Designing a minibinder against a Rap1a immunity protein domain

A phenylalanine projects from a helix of the target, a Rap1a immunity protein domain-containing protein from Pseudomonadota. Around its ring lies a largely helical site of mixed nonpolar and polar residues, bordered by loops. The binder is a three-helix protein of 67 residues.

Target sequence: MNLFRKLMFILLFSGLLNSNAVLAEDEPEILSAGELLASCEEGYAPGAPNQYCMRYVFGLVQTVLGLQQADGSAPIFCIDPQVVRLEAATENVMAYLRSQSSRANDEAQIIVVEALNKNYPCPATGGQI

Starting binder: MDDKRLERILKIISKYDRGIDPFQMEMFDLYMKAEEEGDEEAREKYQELKEEYAEMLAEELAEELND

Predicted complex (target, then binder):
């Protein structure tokens, strides 16, 4: 690592301590359900969730599906991407988050997985529901 | 579903749960172009990135299982 990169690292670190300490505290490793819902509600219009909210749901869905495929385990939720629009899935997640307001301090990912499991359950053997 | 398996999946998800992961953001942008604009080049790139992302997740899952 050359001298310029060491200097930039030191300056960035000092700047974070002086001006971005609030940002460091606002970047928790785990997002809360209340924080997610508040972000999703910004500028929300029915049928048109905001880009951040859709991106969060999209990323979580892709990650869970990828992990389940690698693990070979039974799926947690069953979303047909040819039938289910991202906007609709996002709105269903938002509705569930609203219904879970007493759990605002829970990890967002837990509540969102529950929402997807509830809204997009996998069929039982023999088609019983 | 096994509670331990769900816990491991959630642990891996938490690495990406900030909404700022570059891989997820690029996949999302390509997905939206493909779906909203009918961009076939974006659709093809999305499928390639999706496969790459799945391979990366498989490696992370193997590490969490110590296998």
């Amino acid at each position: 690592m050359n001298l310029f990169r060491k200097l930039m690292f030191i300056l960035l670190f000092s700047g974070l301590l002086n001006s971005n300490a609030v940002l460091a505290e606002d970047e928790p490793e785990i997002l809360s359900a209340g924080e997610l819902l508040a972000s999703c509600e910004e500028g929300y219009a029915p049928g048109a969730p905001n880009q951040y909210c859709m991106r969060y749901v999209f990323g979580l869905v892709q990650t869970v599906l990828g992990l389940q495929q690698a693990d070979g385990s039974a799926p947690i939720f069953c979303i047909d991407p040819q039938v289910v629009r991202l906007e609709a899935a996002t709105e269903n997640v938002m509705a569930y988050l609203r219904s879970q307001s007493s759990r605002a301090n829970d990890e967002a990912q837990i509540i969102v997985v529950e929402a997807l499991n509830k809204n997009y359950p996998c069929p039982a053997t023999g088609g019983q529901i | 579903m096994d509670d331990k398996r769900l816990e491991r999946i959630l642990k891996i998800i938490s690495k990406y749960d900030r909404g700022i992961d570059p891989f997820q953001m690029e996949m999302f942008d390509l997905y939206m172009k493909a779906e909203e604009e009918g961009d076939e080049e974006a659709r093809e790139k999305y499928q390639e990135l999706k496969e790459e992302y799945a391979e990366m997740l498989a490696e992370e899952l193997a590490e969490e299982l110590n296998d």

Every structure here, and every verdict on whether binding rises, falls or holds, is computed rather than measured. Each step edits the incumbent, the best binder so far, and only an improvement replaces it. Edited positions always belong to the binder.

Step 1. Arg43Trp replaces a helix 3 arginine that has no lasting contact with the target. In the event of this edit, predicted affinity increases. The tryptophan rests against target Pro81, while binder Glu35 gains a salt bridge to target Arg85 and a hydrogen bond to the backbone of target Leu86. An indole suits proline's nonpolar ring and may steady this edge of the interface. The edit joins the incumbent.

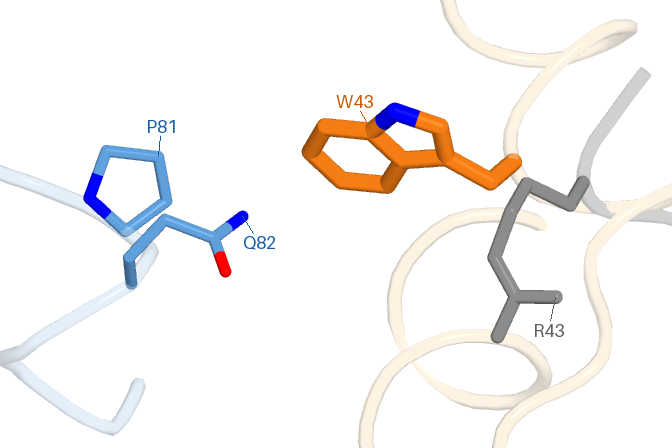
Arg43Trp beside target Pro81 and Gln82, with the old side chain gray, the new one orange and target residues blue. Only one of the repeated predictions is pictured each time, with dashes for its possible hydrogen bonds; the discussion ignores those that don't recur across predictions.

Step 2. Glu36Tyr removes a helix 2 carboxylate lying near the like charge of target Glu87. Once it is in the sequence, affinity is expected to be lower. The tyrosine touches target Arg85 and hydrogen-bonds to target Glu87, but binder Glu35 loses its close fit against that arginine and its backbone hydrogen bond. Disturbing the neighbor may cost more than relieving the repulsion gains. The incumbent stays.

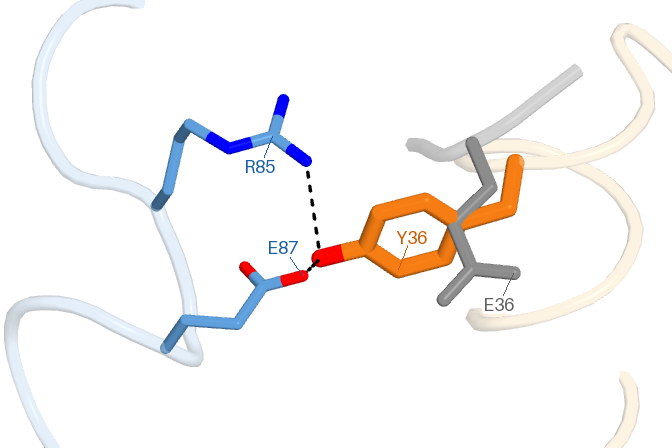
Glu36Tyr with target Arg85 and Glu87.

Step 3. Glu35Met changes the helix 2 partner of target Arg85 and Leu86, and Tyr46Phe changes a helix 3 ring that meets target Phe58 and hydrogen-bonds to target Gln62. The computed annotation is affinity-reducing. The methionine finds no stable partner, the phenylalanine keeps its packing without the hydrogen bond, and binder Trp43 leaves target Pro81. Lost polar bonds are a plausible cause, though neither edit is isolated. Both are dropped.

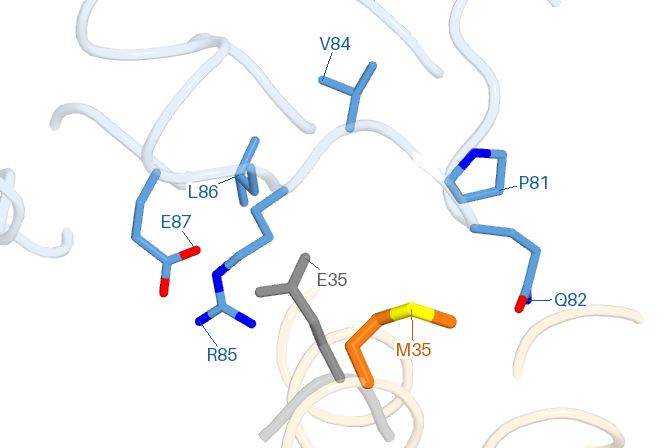
Glu35Met with target Arg85, Leu86 and Glu87.

Step 4. Met32Ile alters a helix 2 residue lying against target Met54 and Leu86, and Lys50Leu a helix 3 residue grazing target Gln62. With these edits, modelled affinity decreases. The leucine settles against that glutamine, but the isoleucine only brushes target Leu86. A shorter, branched side chain may lack methionine's reach, although either edit could be responsible. The incumbent stays.

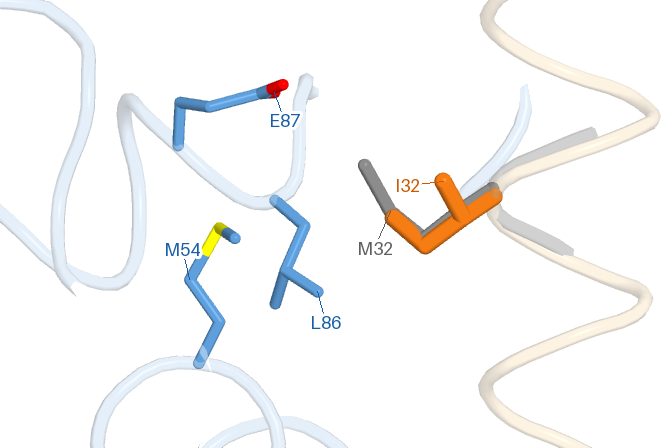
Met32Ile with target Met54, Leu86 and Glu87.

Step 5. Arg5Lys changes the helix 1 salt-bridge partner of target Asp71, and Ala54Gln lengthens a helix 3 residue that scarcely reaches target Gly66 and Gln69. Once both are present, affinity is predicted to be higher. The lysine keeps the salt bridge, the glutamine hydrogen-bonds to target Gln69, and binder Arg18 gains a salt bridge to target Glu29. The added polar links may explain the gain, but the credit cannot be divided. Both edits join the incumbent.

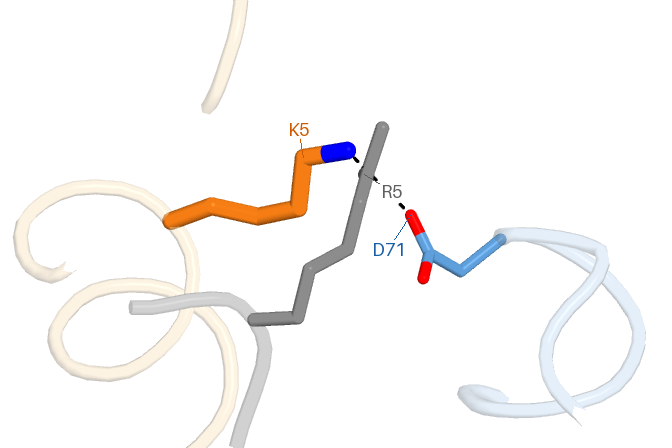
Arg5Lys with target Asp71, the old binder overlaid on the new pose.

Step 6. Gly19Phe puts a ring on a loop residue whose backbone hydrogen-bonds to target Arg55. The prediction marks it affinity-reducing. The ring contacts target Tyr56, Gly59 and Leu60, while binder Ile13, Ser14 and Asp17 lose interactions with target Leu67, Gln109 and Tyr56, respectively. The added bulk seems to unseat helix 1, and glycine is retained.

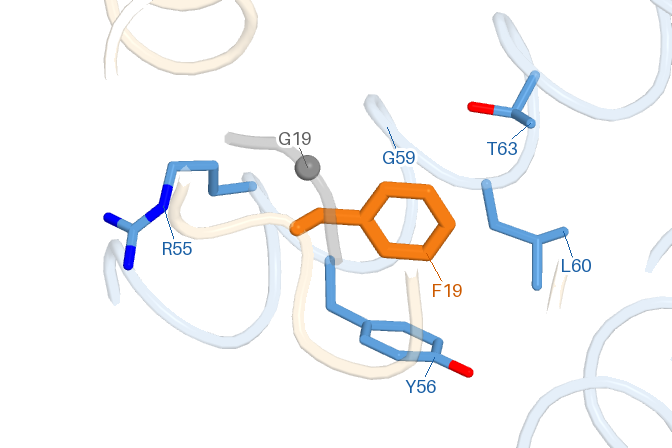
Gly19Phe with target Arg55, Tyr56, Gly59 and Leu60.

Step 7. Asp17Asn neutralizes a helix 1 residue resting on target Tyr56, and Glu36Tyr again replaces the acid near target Glu87. In the event of both edits, computed affinity falls. The asparagine touches target Tyr56 and Leu60, and the new tyrosine hydrogen-bonds to target Glu87, but binder Tyr31 and Met32 slip off target Pro81 and Met54. Given step 2, Glu36Tyr could account for the decline. Neither edit is kept.

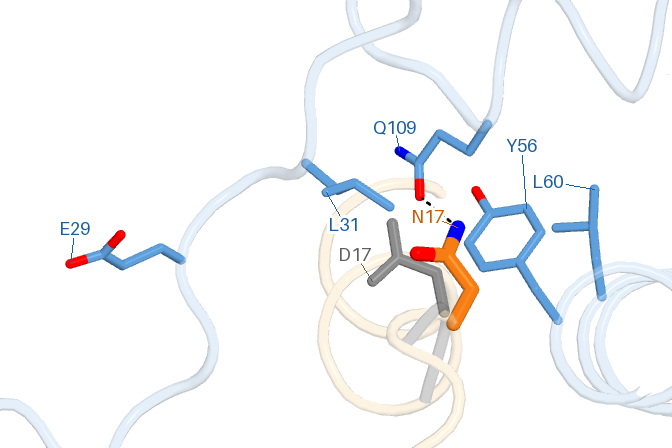
Asp17Asn with target Tyr56, Leu60 and Gln109.

Step 8. Ser14Ala removes a helix 1 hydroxyl bonded to target Gln109, and Glu35Phe removes the carboxylate engaging target Arg85 and Leu86. With both in the sequence, expected affinity is lower. The alanine hardly reaches the glutamine, and the phenylalanine lies against target Pro81 instead of the former partners. Nonpolar contact apparently fails to repay the lost polar bonds. The incumbent stays.

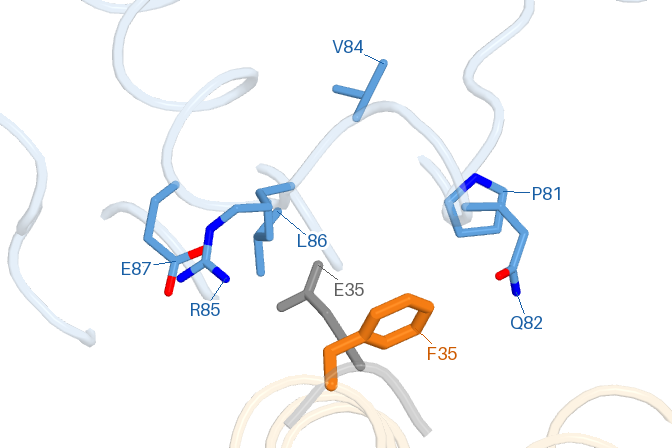
Glu35Phe with target Pro81, Arg85 and Leu86.

Step 9. Gln24Leu changes a helix 2 residue that covers target Gly59 and hydrogen-bonds to target Thr63, and it comes with Glu36Tyr near target Glu87. The modelled annotation is affinity-reducing. The leucine still covers the glycine but cannot make the hydrogen bond, and the tyrosine bonds to target Glu87. The binder shifts, and its Arg18 loses the salt bridge to target Glu29. Since Glu36Tyr is unfavorable alone, the leucine's share is unknown. Both are dropped.

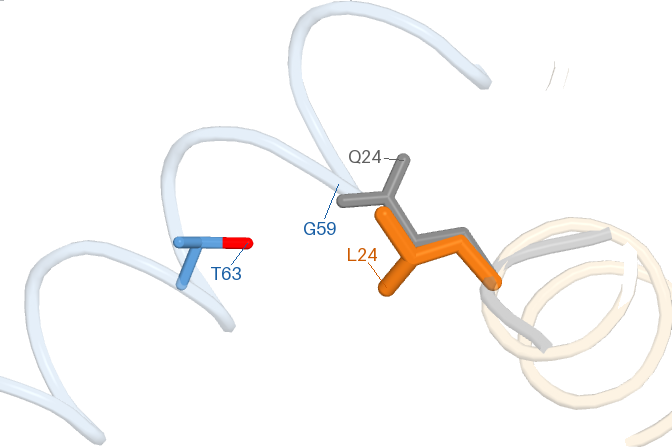
Gln24Leu with target Gly59 and Thr63, the old binder overlaid on the new pose.

Step 10. Glu35Phe now comes alone, replacing the partner of target Arg85 and Leu86. In that event, predicted affinity decreases. The ring again meets target Pro81, and binder Trp43 loses its contact there. Neither phenylalanine nor methionine can reproduce glutamate's salt bridge and hydrogen bond, which probably matters in steps 3 and 8 too. Glutamate stays.

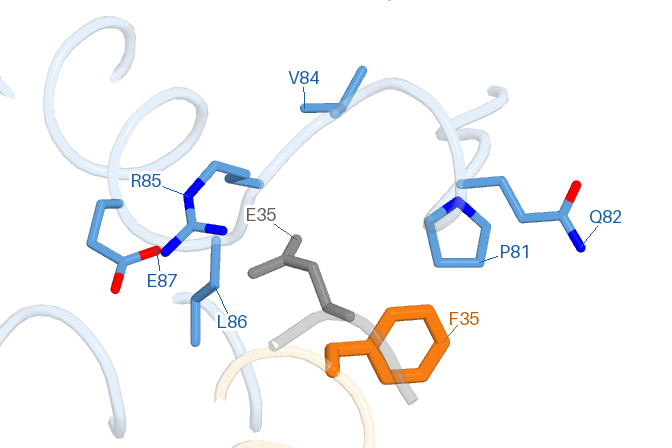
Glu35Phe with target Pro81, Val84, Arg85 and Leu86.

Step 11. Asp17Asn also comes alone, at the position resting on target Tyr56. Once it is in the sequence, computed affinity is about unchanged. The asparagine keeps that contact, although binder Arg18 parts from target Leu31. The charge seems dispensable, which points further toward Glu36Tyr as the liability in step 7. The incumbent keeps aspartate.

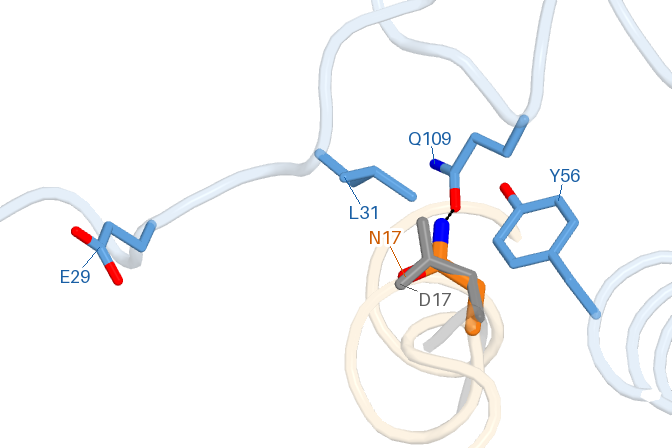
Asp17Asn with target Glu29, Leu31, Tyr56 and Gln109.

Step 12. Tyr31Phe takes the hydroxyl from a helix 2 ring touching target Phe58 and Pro81. Its predicted annotation is affinity-reducing. The ring keeps target Phe58 but trades the proline for target Leu86, which binder Met32 gives up. Binder Arg18 also loses interactions with target Glu29 and Leu31. The hydroxyl may help position the ring, though the contacts do not show how. Tyrosine stays.

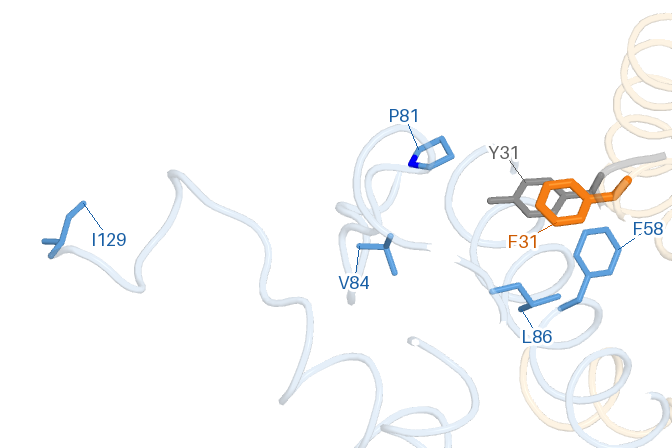
Tyr31Phe with target Phe58, Pro81 and Leu86.

Step 13. Met32His changes the contact with target Met54 and Leu86, and Leu61Glu changes a helix 3 residue lying against target Ala70 and Asp71. With these edits, modelled affinity drops sharply. The histidine makes only glancing contacts, and the glutamate sits against target Leu67 and the negatively charged target Asp71. Lost nonpolar packing and new repulsion probably combine, in unknown proportions. Neither edit is kept.

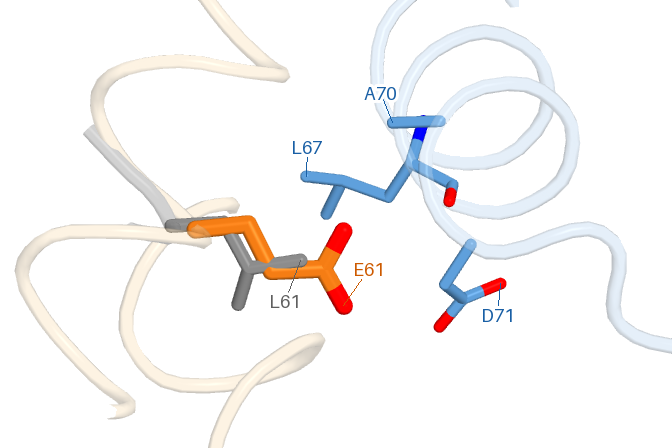
Leu61Glu with target Leu67, Ala70 and Asp71.

Step 14. Gln54Tyr replaces the hydrogen-bond partner of target Gln69, and Ala58Leu enlarges a helix 3 residue skimming target Ala70. Once both are in place, affinity is expected to be much the same. The tyrosine hydrogen-bonds to target Gln62 and spreads over target Leu65, Gly66 and Gln69, while the leucine meets target Ala70. Binder Ile9 and Ile13, however, lose target Leu67 and Val64, so losses on helix 1 may cancel gains on helix 3. The incumbent stays.

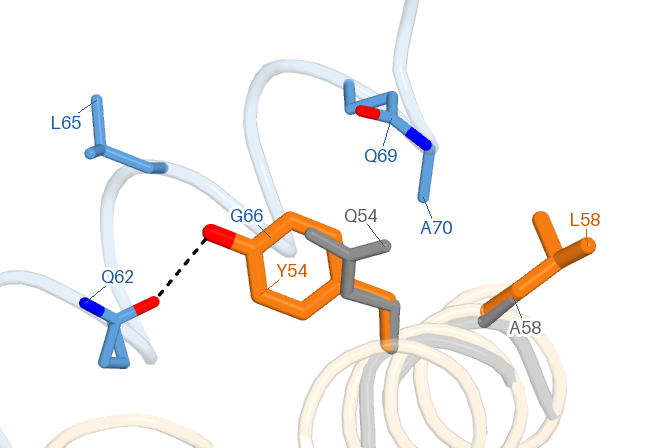
Gln54Tyr and Ala58Leu with target Gln62, Leu65, Gly66, Gln69 and Ala70, the old binder overlaid on the new pose.

Step 15. Ile12Val trims a helix 1 residue touching target Leu67, and Glu36His replaces the acid near target Glu87. The computed annotation is affinity-reducing. The valine keeps its contact and the histidine hydrogen-bonds to target Glu87, but binder Glu35 no longer nestles against target Arg85. The echo of step 2 suggests that a ring at binder position 36 disturbs its neighbor, though the valine may contribute. Both are dropped.

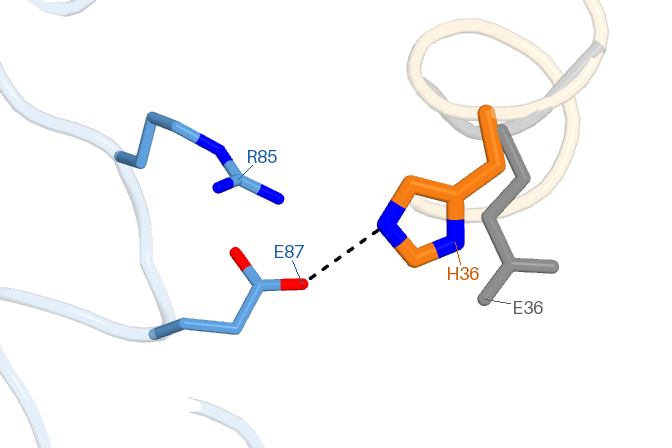
Glu36His with target Arg85 and Glu87, the old binder overlaid on the new pose.

Step 16. Phe28Val shrinks a helix 2 residue surrounded by target Gln51, Met54, Arg55, Phe58 and Leu86, and Trp43Val shrinks the partner of target Pro81. In the event of both, predicted affinity falls steeply. Binder Val28 reaches only target Arg55 and Phe58, and binder Val43 has no lasting partner. The binder moves and loses its salt bridge to target Asp71. Valines are probably too small to stand in for these rings, though their separate costs are unknown. The incumbent stays.

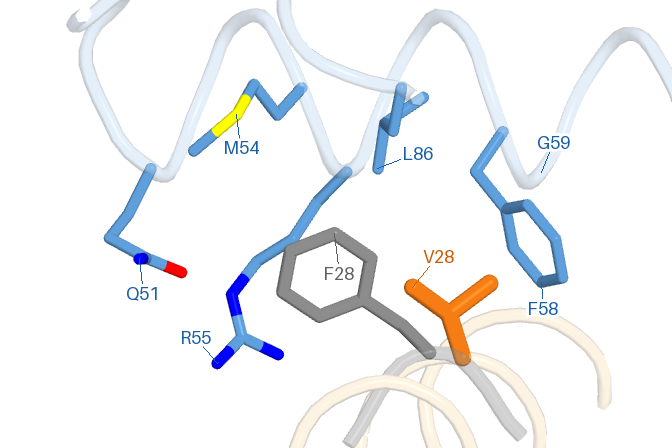
Phe28Val with target Gln51, Met54, Arg55, Phe58 and Leu86.

The best design overall comes from step 5. It carries Arg5Lys, Arg43Trp and Ala54Gln, has a confidently modelled interface, and is predicted to bind far better than the start.

Final binder: MDDKKLERILKIISKYDRGIDPFQMEMFDLYMKAEEEGDEEAWEKYQELKEEYQEMLAEELAEELND

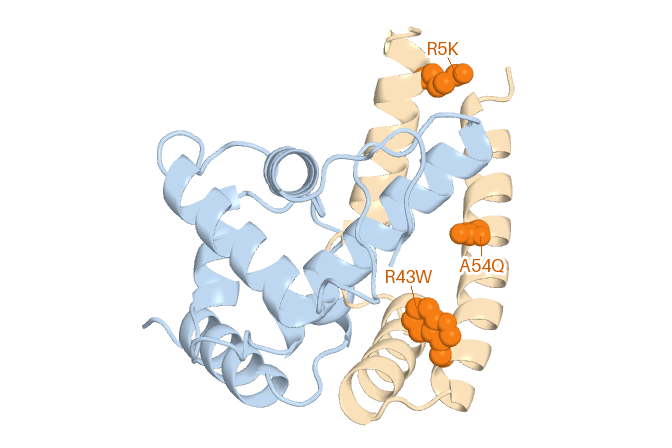
The final complex, with the target pale blue, the binder pale orange and the side chains that differ from the start as orange spheres.

The predictions favor a binder that covers target Met54, Phe58, Pro81 and Leu86 with large aromatic or long nonpolar side chains, here Phe28, Tyr31, Met32, Trp43 and Tyr46. Aliphatic binder residues Ile9, Ile12, Ile13, Leu57 and Leu61 cover the stretch around target Leu67 and Ala70. Polar partners complete the interface: binder Glu35 for target Arg85, a cation at binder position 5 for target Asp71, binder Arg18 for target Glu29, and hydrogen-bonding side chains at binder positions 14, 24 and 54. Single edits support binder Gly19, Tyr31, Glu35, Glu36 and Trp43, while the rest is inferred from paired edits or contacts alone.

The predictions disfavor bulk at binder position 19, nonpolar replacements at 35, and rings at 36, even though those rings remove a like-charge pairing. The largest predicted losses come from shrinking binder Phe28 and Trp43 together, and from combining histidine at binder position 32 with an acid at 61, beside target Asp71.